# Fitting a minibinder to a Paenibacillus DUF4145 protein

How does a small protein grip a surface where oily side chains lie among charges and exposed backbone? Covering nonpolar groups is favorable, but each polar group taken out of water needs a new partner. That is the problem posed by this site on a DUF4145 domain-containing protein from Paenibacillus.

Target sequence: MKRITNENFYKADELFSYFVKPNLQTGEEQKITESHLIELIDKLDLNEHIVPDIKEMLEVSKALFAYGYLYWSFLTLSLDQAFKAFEATVAHVHEKVYGSNYSEGNRVTLSAMIDRLSKRRIIDTEQKYKFHNIRKFRNMQAHPSFQAQLGLPSYDVLKNLCTEINSLFLILHNRSLSE

Starting design, a helical minibinder of 76 residues: MTEIERKRERLRELRAAGDKDAIAAFYAELAEEFKRKTGKPTSDGIRFANVLAGLLSPEQLVRGAFYVIDALKVLE

Structure prediction before any mutation:
């Protein structure tokens, strides 16, 4: 792992010396650069319905991913921030649909919120399954004894999380129009 | 056939079979090998593979696996 010094502060993480992007036309391998990571996060669309606090959390996640060029572990850490944004999104939607995130004086768990949103047809069966898989991965990442580096595939997880967050806020917006 | 070429051929076969769990397991094997060679061990590669199959599409998993195979080639 990079030990940050005055000499290496602005330098790529050493792990980027091993990772390449294939050029599908020429077959030549191109080193992954900060420009490639910036291009990837620029493709992450966040729709206008996402509330400002959650959008801000996702911008922090995108920043962590891009700065993963300097420090490899930030690629995976960006997912921790995105999971928090996802959980906040589910809670936001659940509060709007059920009126409260509490039931009989207790905070409703993320697992229960997912099931309850499915029961009200806010999310379909496919989304319910996907959301529970996201929850299980978040729980695995939260354990201090678990040390896992996902690396560059973190982008596709981040992209999928953004897709689900966009979907939830669009669902909520469309419901407000029909009420 | 080189070890890298064998890895690419195996990944193409798994992709063609469409077995997302097998692709995720192969990704975990590749990631473990890379971590061994770079000095960053993981304790949960197999558990990680199962969760990945639930989070990513088969093509997203294949993309991740090719990244690691190419990195293993650079390590040689």
């Amino acid at each position: 792992m990079k030990r940050i010094t005055n000499e290496n502060f602005y330098k790529a993480d050493e792990l980027f010396s091993y990772f390449v992007k294939p050029n599908l036309q020429t077959g030549e391998e191109q080193k992954i650069t900060e420009s490639h990571l910036i291009e990837l996060i620029d493709k992450l669309d966040l729709n206008e319905h996402i509330v400002p606090d959650i959008k801000e959390m996702l911008e922090v996640s995108k920043a962590l991913f891009a700065y993963g060029y300097l420090y490899w572990s930030f690629l995976t850490l960006s997912l921790d921030q995105a999971f928090k944004a996802f959980e906040a999104t589910v809670a936001h939607v659940h509060e709007k649909v059920y009126g409260s995130n509490y039931s009989e004086g207790n905070r409703v768990t993320l697992s229960a919120m997912i099931d309850r949103l499915s029961k009200r047809r806010i999310i379909d069966t496919e989304q319910k399954y996907k959301f529970h898989n996201i929850r299980k991965f978040r729980n695995m990442q939260a354990h201090p004894s678990f040390q896992a580096q996902l690396g560059l595939p973190s982008y596709d997880v981040l992209k999928n999380l953004c897709t689900e967050i966009n979907s939830l806020f669009l669902i909520l917006h469309n419901r407000s129009l029909s009420e | 056939m080189t070890e890298i070429e064998r890895k690419r051929e195996r990944l193409r076969e798994l992709r063609a079979a469409g077995d997302k769990d097998a692709i995720a397991a192969f990704y975990a094997e590749l990631a473990e090998e890379f971590k061994r060679k770079t000095g960053k061990p993981t304790s949960d590669g197999i558990r990680f593979a199962n969760v990945l199959a639930g989070l990513l599409s088969p093509e997203q998993l294949v993309r991740g696996a090719f990244y690691v195979i190419d990195a293993l080639k650079v390590l040689e």

All structures and binding outcomes here are computed predictions, and none has been measured. Each step makes several swaps in the binder and is compared with the current lead, the best design up to that point, beginning with the starting design.

## 1. Tyr27Met/Phe48Tyr/Tyr67Thr/Ala71Glu

The binder's Tyr27 touches target Pro153, and its Phe48 nestles among target Phe137, Met140, Phe146, Ala148 and Leu150. On helix 4, Tyr67 meets target Ile32 and Leu152, and Ala71 meets target Tyr18 and Phe19. What happens when this face becomes more polar?

Result: The variant scores far below the current lead. Tyr48 hydrogen-bonds to target Gln141 but leaves Met140 and Ala148, while Met27, Thr67 and Glu71 all give up earlier contacts. The new bond probably cannot repay the lost packing.

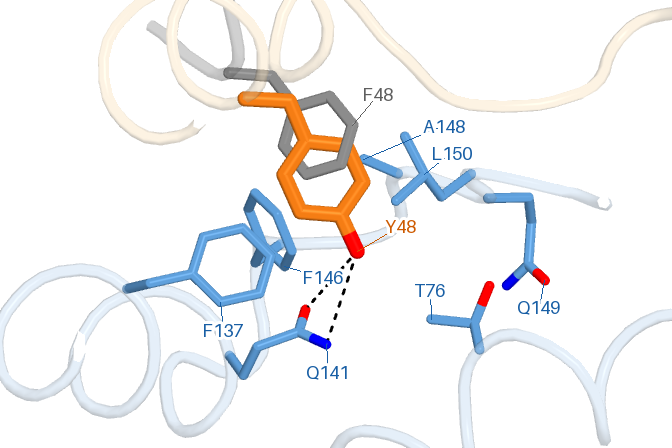
Phe48Tyr, with the old side chain gray, the new one orange, and target residues including Phe137, Gln141 and Phe146 blue. Dashes in these pictures mark polar contacts in a single prediction; the description keeps to bonds found in a majority of the models.

## 2. Leu55Arg/Leu75Lys

Binder Leu55, on helix 3, lies against target Asn133, Ile134 and Phe137, and binder Leu75 rests on target Tyr18. Can long, positive side chains do the work of these leucines?

Result: This pair scores far below the lead. No reliable binding arrangement is predicted, so new contacts cannot be read. Placing charge against nonpolar surface is a plausible cost.

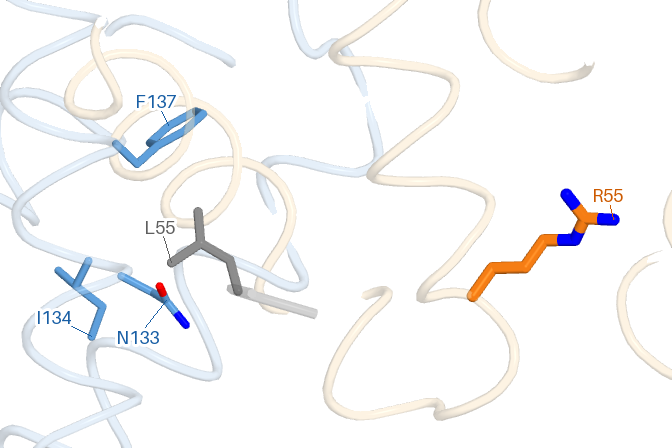
Leu55Arg, overlaid on the earlier design's pose, near target Asn133, Ile134 and Phe137.

## 3. Lys40Tyr/Gly64Leu

Lys40, in a binder loop, only grazes target Met1 and Leu15, and Gly64 on helix 4 hardly reaches target Pro153. What does added bulk do here?

Result: The design scores below the lead. Tyr40 now rests on target Leu15 and Leu64 on target Pro153, but binder Phe34 and Tyr27 lose those same partners. The newcomers seem to displace existing contacts.

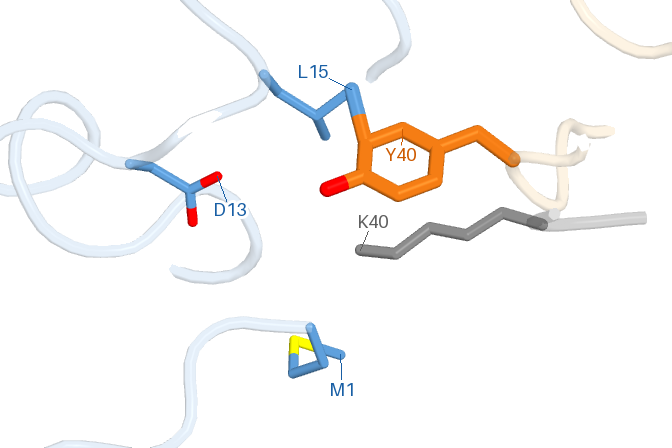
Lys40Tyr beside target Met1, Asp13 and Leu15.

## 4. Thr38Val/Val51Leu/Gly54Val/Tyr67Met

Binder Thr38 has no consistent partner. Val51 touches target Phe137 and Met140, the Gly54 backbone hydrogen-bonds to target Asn133, and Tyr67 meets target Ile32 and Leu152. How does a greasier set fare?

Result: It scores far below the lead, and its placement on the target is uncertain. Larger side chains on helix 3 may crowd the interface, though no single swap can be blamed.

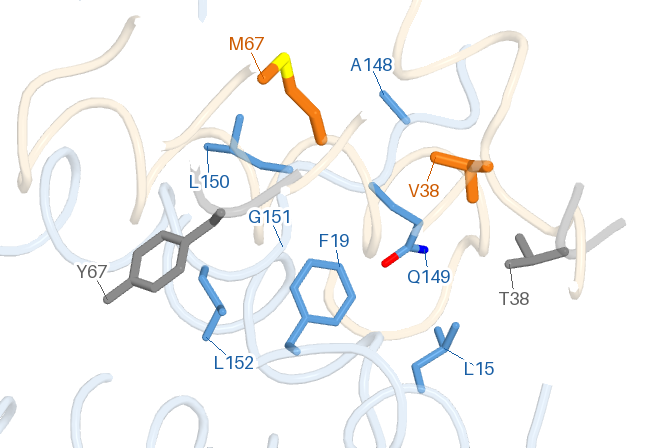
Tyr67Met and Thr38Val, superimposed on the earlier pose, with target Leu15, Phe19 and Leu152.

## 5. Leu56Lys/Gln60Asn/Arg63Lys/Gly64Pro

Binder Leu56, Gln60 and Arg63 surround target Asp156, the arginine forming a salt bridge. Leu56 also touches target Val157, Gln60 hydrogen-bonds to target Asn160, and Gly64 lies near target Pro153. How does this cluster respond to rebuilding?

Result: The swaps score far below the lead and yield no dependable model of the complex. Proline may distort helix 4, and the shorter asparagine may fall short of its partner.

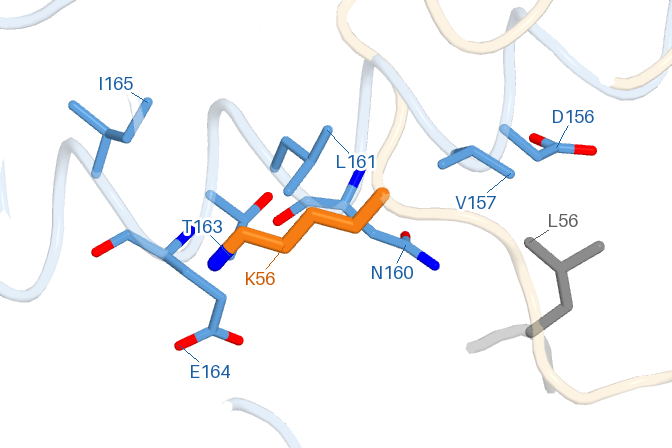
Leu56Lys, overlaid on the earlier pose, near target Asp156, Val157 and Asn160.

## 6. Thr38Tyr/Leu56Phe/Leu75Val

Binder Thr38 lacks a regular contact, Leu56 sits in a loop against target Asp156 and Val157, and Leu75 touches target Tyr18. What comes of two added rings and one shorter side chain?

Result: Together they score far below the lead. The binder has no trustworthy position, so contacts offer no explanation, although a ring may fit poorly where Leu56 sits.

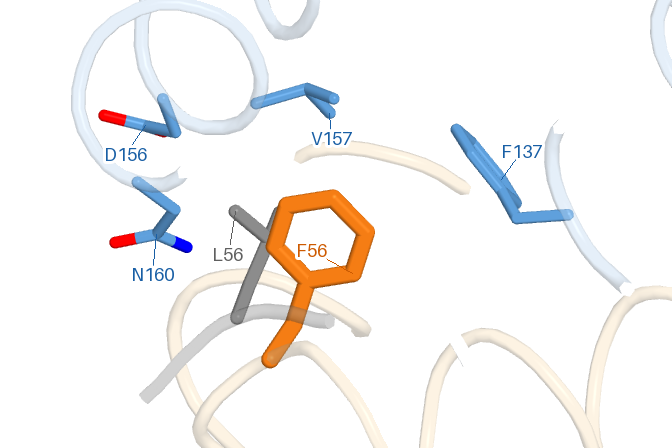
Leu56Phe among target Phe137, Asp156, Val157 and Asn160.

## 7. Tyr27Asp/Leu56Tyr

Tyr27, on binder helix 2, covers target Pro153, while Leu56 adjoins target Asp156 and Val157. What if the first loses a ring and the second gains one?

Result: The variant scores far below the lead, again without a settled arrangement. This fits a preference for leucine at 56, but an acid beside target Pro153 could be equally responsible.

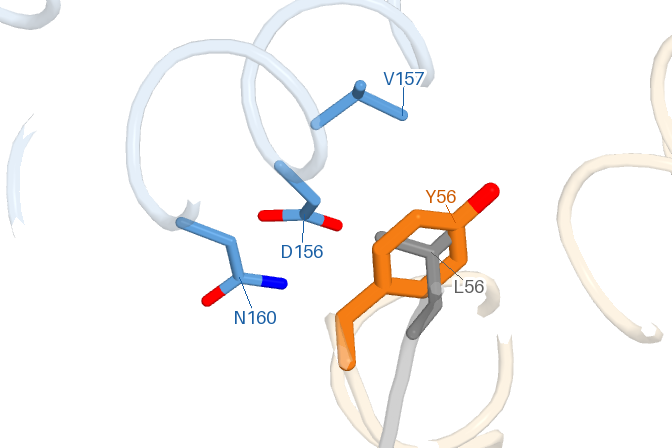
Leu56Tyr beside target Asp156, Val157 and Asn160.

## 8. Arg47Ala/Val51Met/Arg63Leu/Val74Pro

Binder Arg47 and Val51 share target Met140, Arg63 pairs with target Asp156, and Val74 touches target Tyr18. How does the design do with all four positions nonpolar?

Result: It scores far below the lead and cannot be placed reliably. Leucine cannot keep the salt bridge, and proline may fray the end of helix 4.

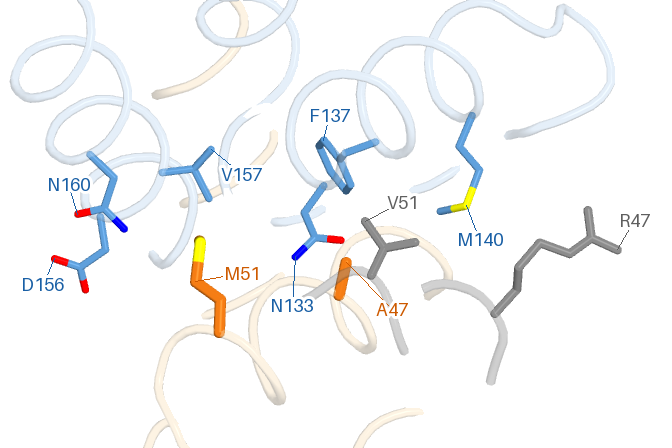
Val51Met and Arg47Ala, laid over the earlier pose, with target Asn133, Phe137 and Met140.

## 9. Phe48Trp/Tyr67Arg

Binder Phe48 occupies the patch around target Phe137 and Leu150, and Tyr67 leans on target Ile32 and Leu152. Will these sites take a larger ring and a charge?

Result: The pair scores far below the lead, leaving the geometry unresolved. Tryptophan may be too large, or arginine too polar for its neighbors.

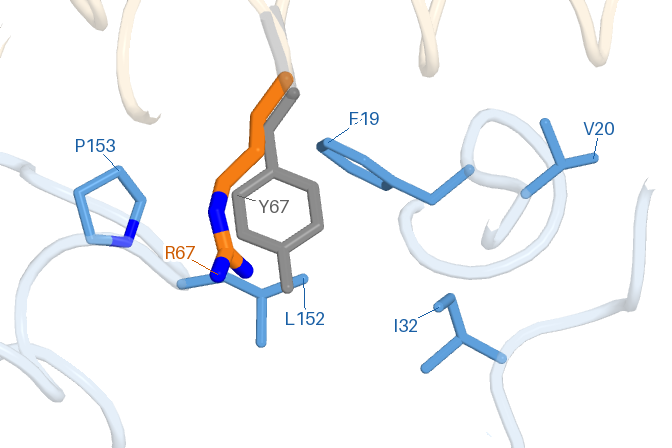
Tyr67Arg near target Phe19, Ile32 and Leu152.

## 10. Asp21Glu/Ser43Leu/Gly64Asn/Tyr67Phe

Binder Asp21 makes no lasting target contact, Ser43 skims target Ser145, and Gly64 skims target Pro153. Tyr67 lies on target Ile32 and Leu152. What follows from changing three lightly engaged positions and removing the tyrosine's hydroxyl?

Result: This design scores above the current lead and replaces it, carrying all four swaps forward. Asn64 touches target Pro153 and hydrogen-bonds to Asp156, and Phe67 keeps target Leu152. Glu21 and Leu43 have no regular partners. Asn64 is a likely contributor, since its amide suits the neighboring acid, but it is not tested alone.

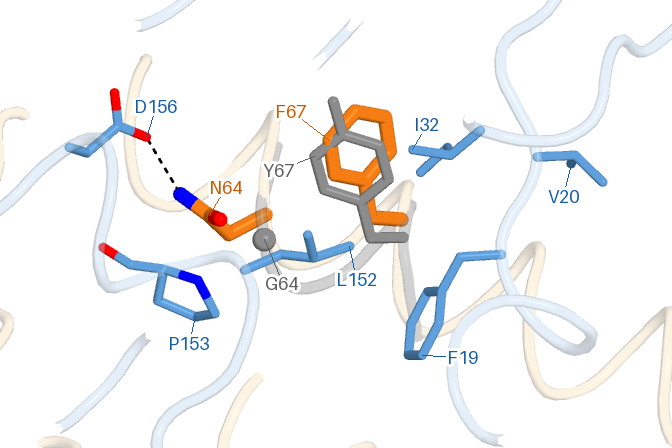
Tyr67Phe and Gly64Asn with target Ile32, Leu152, Pro153 and Asp156.

## 11. Pro41Lys/Asp70Lys/Leu75Lys

Binder Pro41 brushes target Gln149, Asp70 sits near the like charge of target Glu29, and Leu75 rests on target Tyr18. What do three lysines bring?

Result: They score far below the lead, with no credible docking predicted. Any benefit of reversing the charge at 70 may be outweighed by losing Leu75 or the loop's stiffening proline.

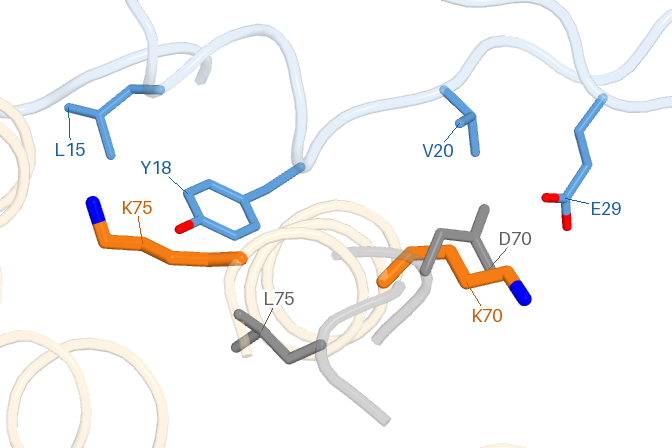
Asp70Lys and Leu75Lys, superimposed on the earlier pose, near target Tyr18, Val20 and Glu29.

## 12. Phe34Tyr/Asn64Met/Val74Asn

Binder Phe34 touches target Tyr18 and Phe19, Val74 also meets that tyrosine, and Asn64 bonds to target Asp156. What if polar groups arrive at 34 and 74 while one leaves 64?

Result: The variant scores far below the lead. Asn74 hydrogen-bonds to the backbone of target Tyr18, but Tyr34 disengages, and Met64 exchanges the Asp156 bond for contact with target Leu150. Binder Leu55 also loses target Phe137. The losses apparently dominate.

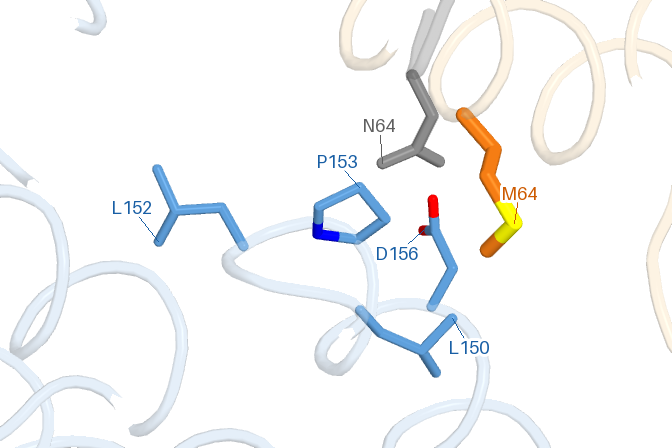
Asn64Met among target Leu150, Leu152, Pro153 and Asp156.

## 13. Gly54Asn/Val74Thr

In the current lead, Gly54 has only glancing contact with target Lys130 and Asn133, while Val74 lies against target Tyr18. How do two small polar side chains fare?

Result: The pair scores above the lead, and both swaps are kept. Asn54 rests against target Asn133. Thr74 hydrogen-bonds to the backbone of target Tyr18 and touches Val20, and binder Thr38, Leu43 and Arg47 also gain contacts. Threonine may suit this spot because it offers a hydroxyl in a valine-like shape, though the two swaps cannot be separated.

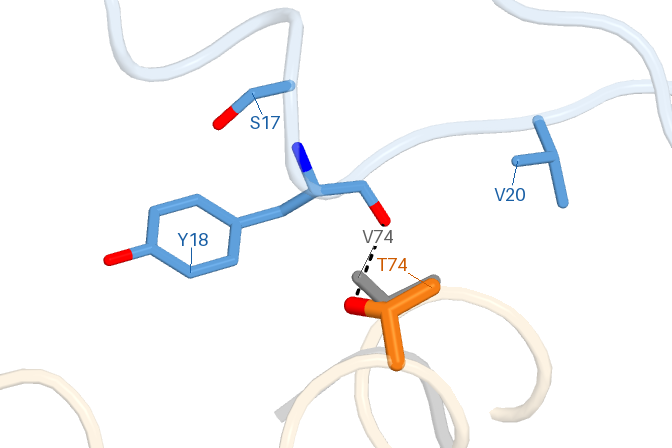
Val74Thr beside target Ser17, Tyr18 and Val20.

## 14. Leu43Ser/Phe67Tyr/Thr74Val

Binder Leu43 now touches target Phe19, Phe67 just reaches target Phe19 and Val20, and Thr74 holds the backbone of target Tyr18. What happens when all three return to their starting identities?

Result: This combination scores far below the lead, and the binder shifts on the target. Tyr67 meets target Pro22, Leu152 and Pro153, but Ser43 has no stable partner, and binder Tyr27 and Phe34 lose their packing. Val74 lacks the hydroxyl that may have helped fix the binder's position.

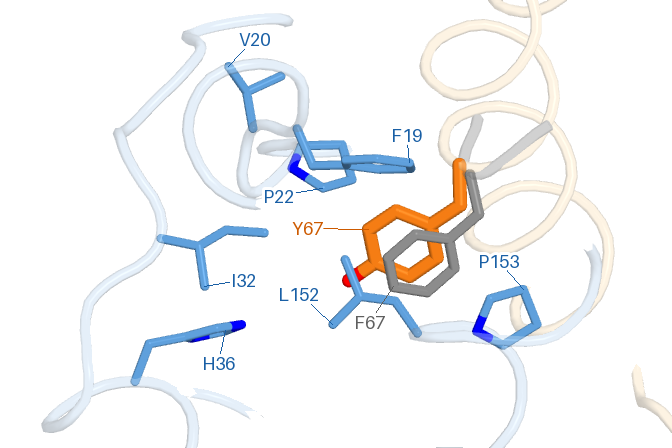
Phe67Tyr, with the old binder laid onto the new pose, near target Pro22, Leu152 and Pro153.

## 15. Tyr27Val/Asp44Ala/Phe48Tyr/Asn64Tyr

Binder Tyr27 and Asn64 share target Pro153, with Asn64 also bonding to Asp156. Asp44 touches target Ala148 and bonds to the Gln149 backbone, and Phe48 fills the patch around target Phe137. What does redistributing the aromatic groups do?

Result: The design scores far below the lead. Tyr48 bonds to target Gln141 and the Phe146 backbone but leaves Leu150. Val27 loses contact, Ala44 keeps only its backbone bond, and Tyr64 makes no bond to target Asp156. As in step 1, new bonds at 48 seem insufficient to offset the losses.

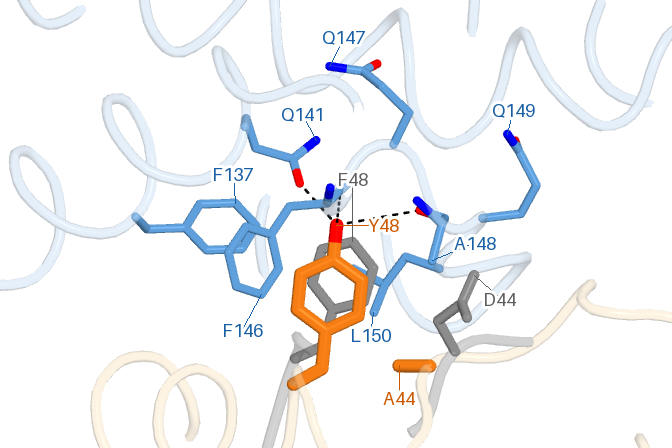
Phe48Tyr and Asp44Ala with target Phe137, Gln141, Phe146 and Gln149.

## 16. Leu43Asn/Gln60Lys/Asn64Met/Ala71Ile

Binder Leu43 and Ala71 both touch target Phe19, while Gln60 and Asn64 hydrogen-bond to target Asn160 and Asp156, respectively. How does changing both regions play out?

Result: It scores far below the lead, and the predicted complex is too uncertain to inspect. Removing both amides probably costs their bonds, and isoleucine may be too bulky at 71.

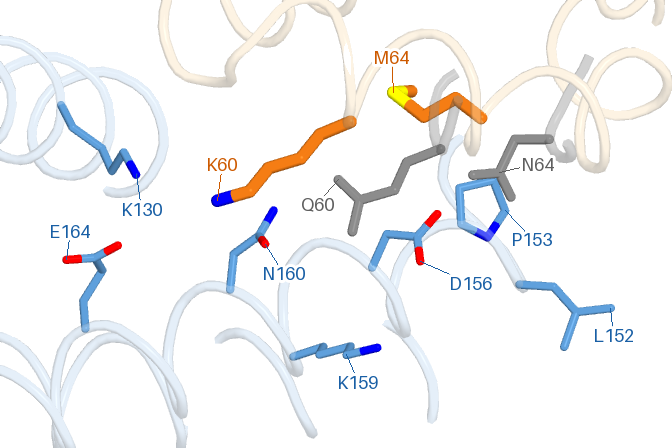
Gln60Lys and Asn64Met near target Pro153, Asp156 and Asn160.

## 17. Leu43Ser/Asn50Pro/Phe67Tyr

Binder Leu43 contacts target Phe19, Phe67 lightly brushes target Phe19 and Val20, and Asn50 on helix 3 has no consistent target partner. What do two swaps from step 14 do alongside a proline, with Thr74 retained?

Result: The variant scores above the lead and takes its place. Ser43 hydrogen-bonds to the backbone of target Leu150. Tyr67 settles against target Pro22, Ile32 and Leu152 and bonds to His36, apparently using both ring and hydroxyl. Pro50 makes no regular target contact. The contrast with step 14 could reflect keeping Thr74, an effect of Pro50 on the binder's shape, or both.

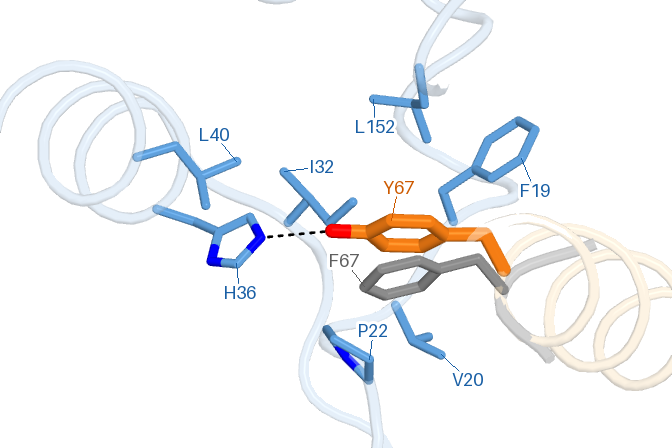
Phe67Tyr among target Pro22, Ile32, His36 and Leu152.

## 18. Tyr27Val/Asp44Met/Arg47Met

Binder Tyr27 covers target Pro153, Asp44 touches target Ala148 and pairs backbones with Gln149, and Arg47 lies along target Phe146. Can nonpolar side chains fill these roles?

Result: The swaps score far below the lead and are dropped. Met47 keeps target Phe146, but Val27 disengages, Met44 makes only faint contact, and binder Thr42 loses target Leu15 and Trp72. A rearranged loop and the missing ring are both plausible causes.

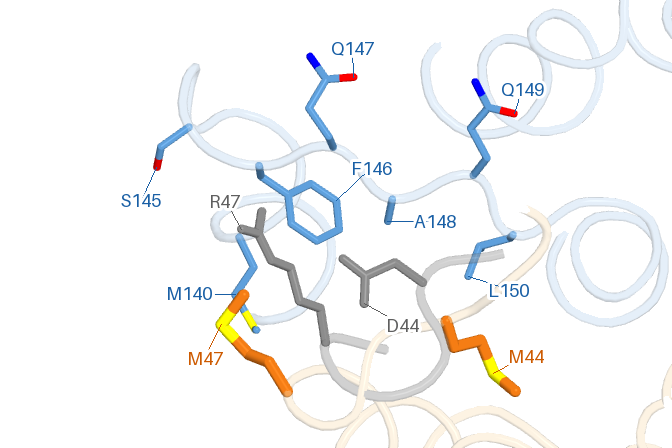
Arg47Met and Asp44Met with target Phe146, Ala148 and Gln149.

## What this target wants from a binder

The best design comes from step 17 and scores far above the start, with a confidently predicted interface. Its net swaps are Asp21Glu/Asn50Pro/Gly54Asn/Gly64Asn/Val74Thr.

Final sequence: MTEIERKRERLRELRAAGDKEAIAAFYAELAEEFKRKTGKPTSDGIRFAPVLANLLSPEQLVRNAFYVIDALKTLE

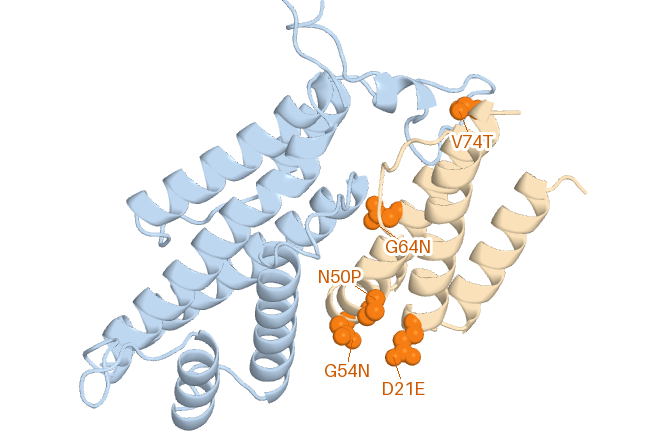
The whole final complex, with the target pale blue, the binder pale orange, and side chains that differ from the start as orange spheres.

The predictions favor a closely fitted nonpolar center: binder Phe48, Val51, Leu52 and Leu55 over the patch formed by target Phe137, Met140 and Leu150, with Leu56 against target Val157. They also favor rings at binder positions 27, 34 and 67, facing target Pro153, Tyr18 and Leu152, respectively, and leucine at 75 beside target Tyr18.

Around that center, the favored polar groups have specific partners. Binder Gln60, Arg63 and Asn64 engage target Asp156 and Asn160, Tyr67 reaches target His36, and Ser43 and Asp44 bond to the target's backbone. Small polar residues are favored at 54 and 74, although Thr74's backbone bond from step 13 is not among the final design's contacts.

The lower-scoring designs suggest avoiding charges in place of contacting leucines, larger rings at 48, aromatics at 56, bulky hydrophobic residues at 64 and loss of the ring at 27 or 67. Because every swap comes in company, each of these preferences is an inference about predicted binding.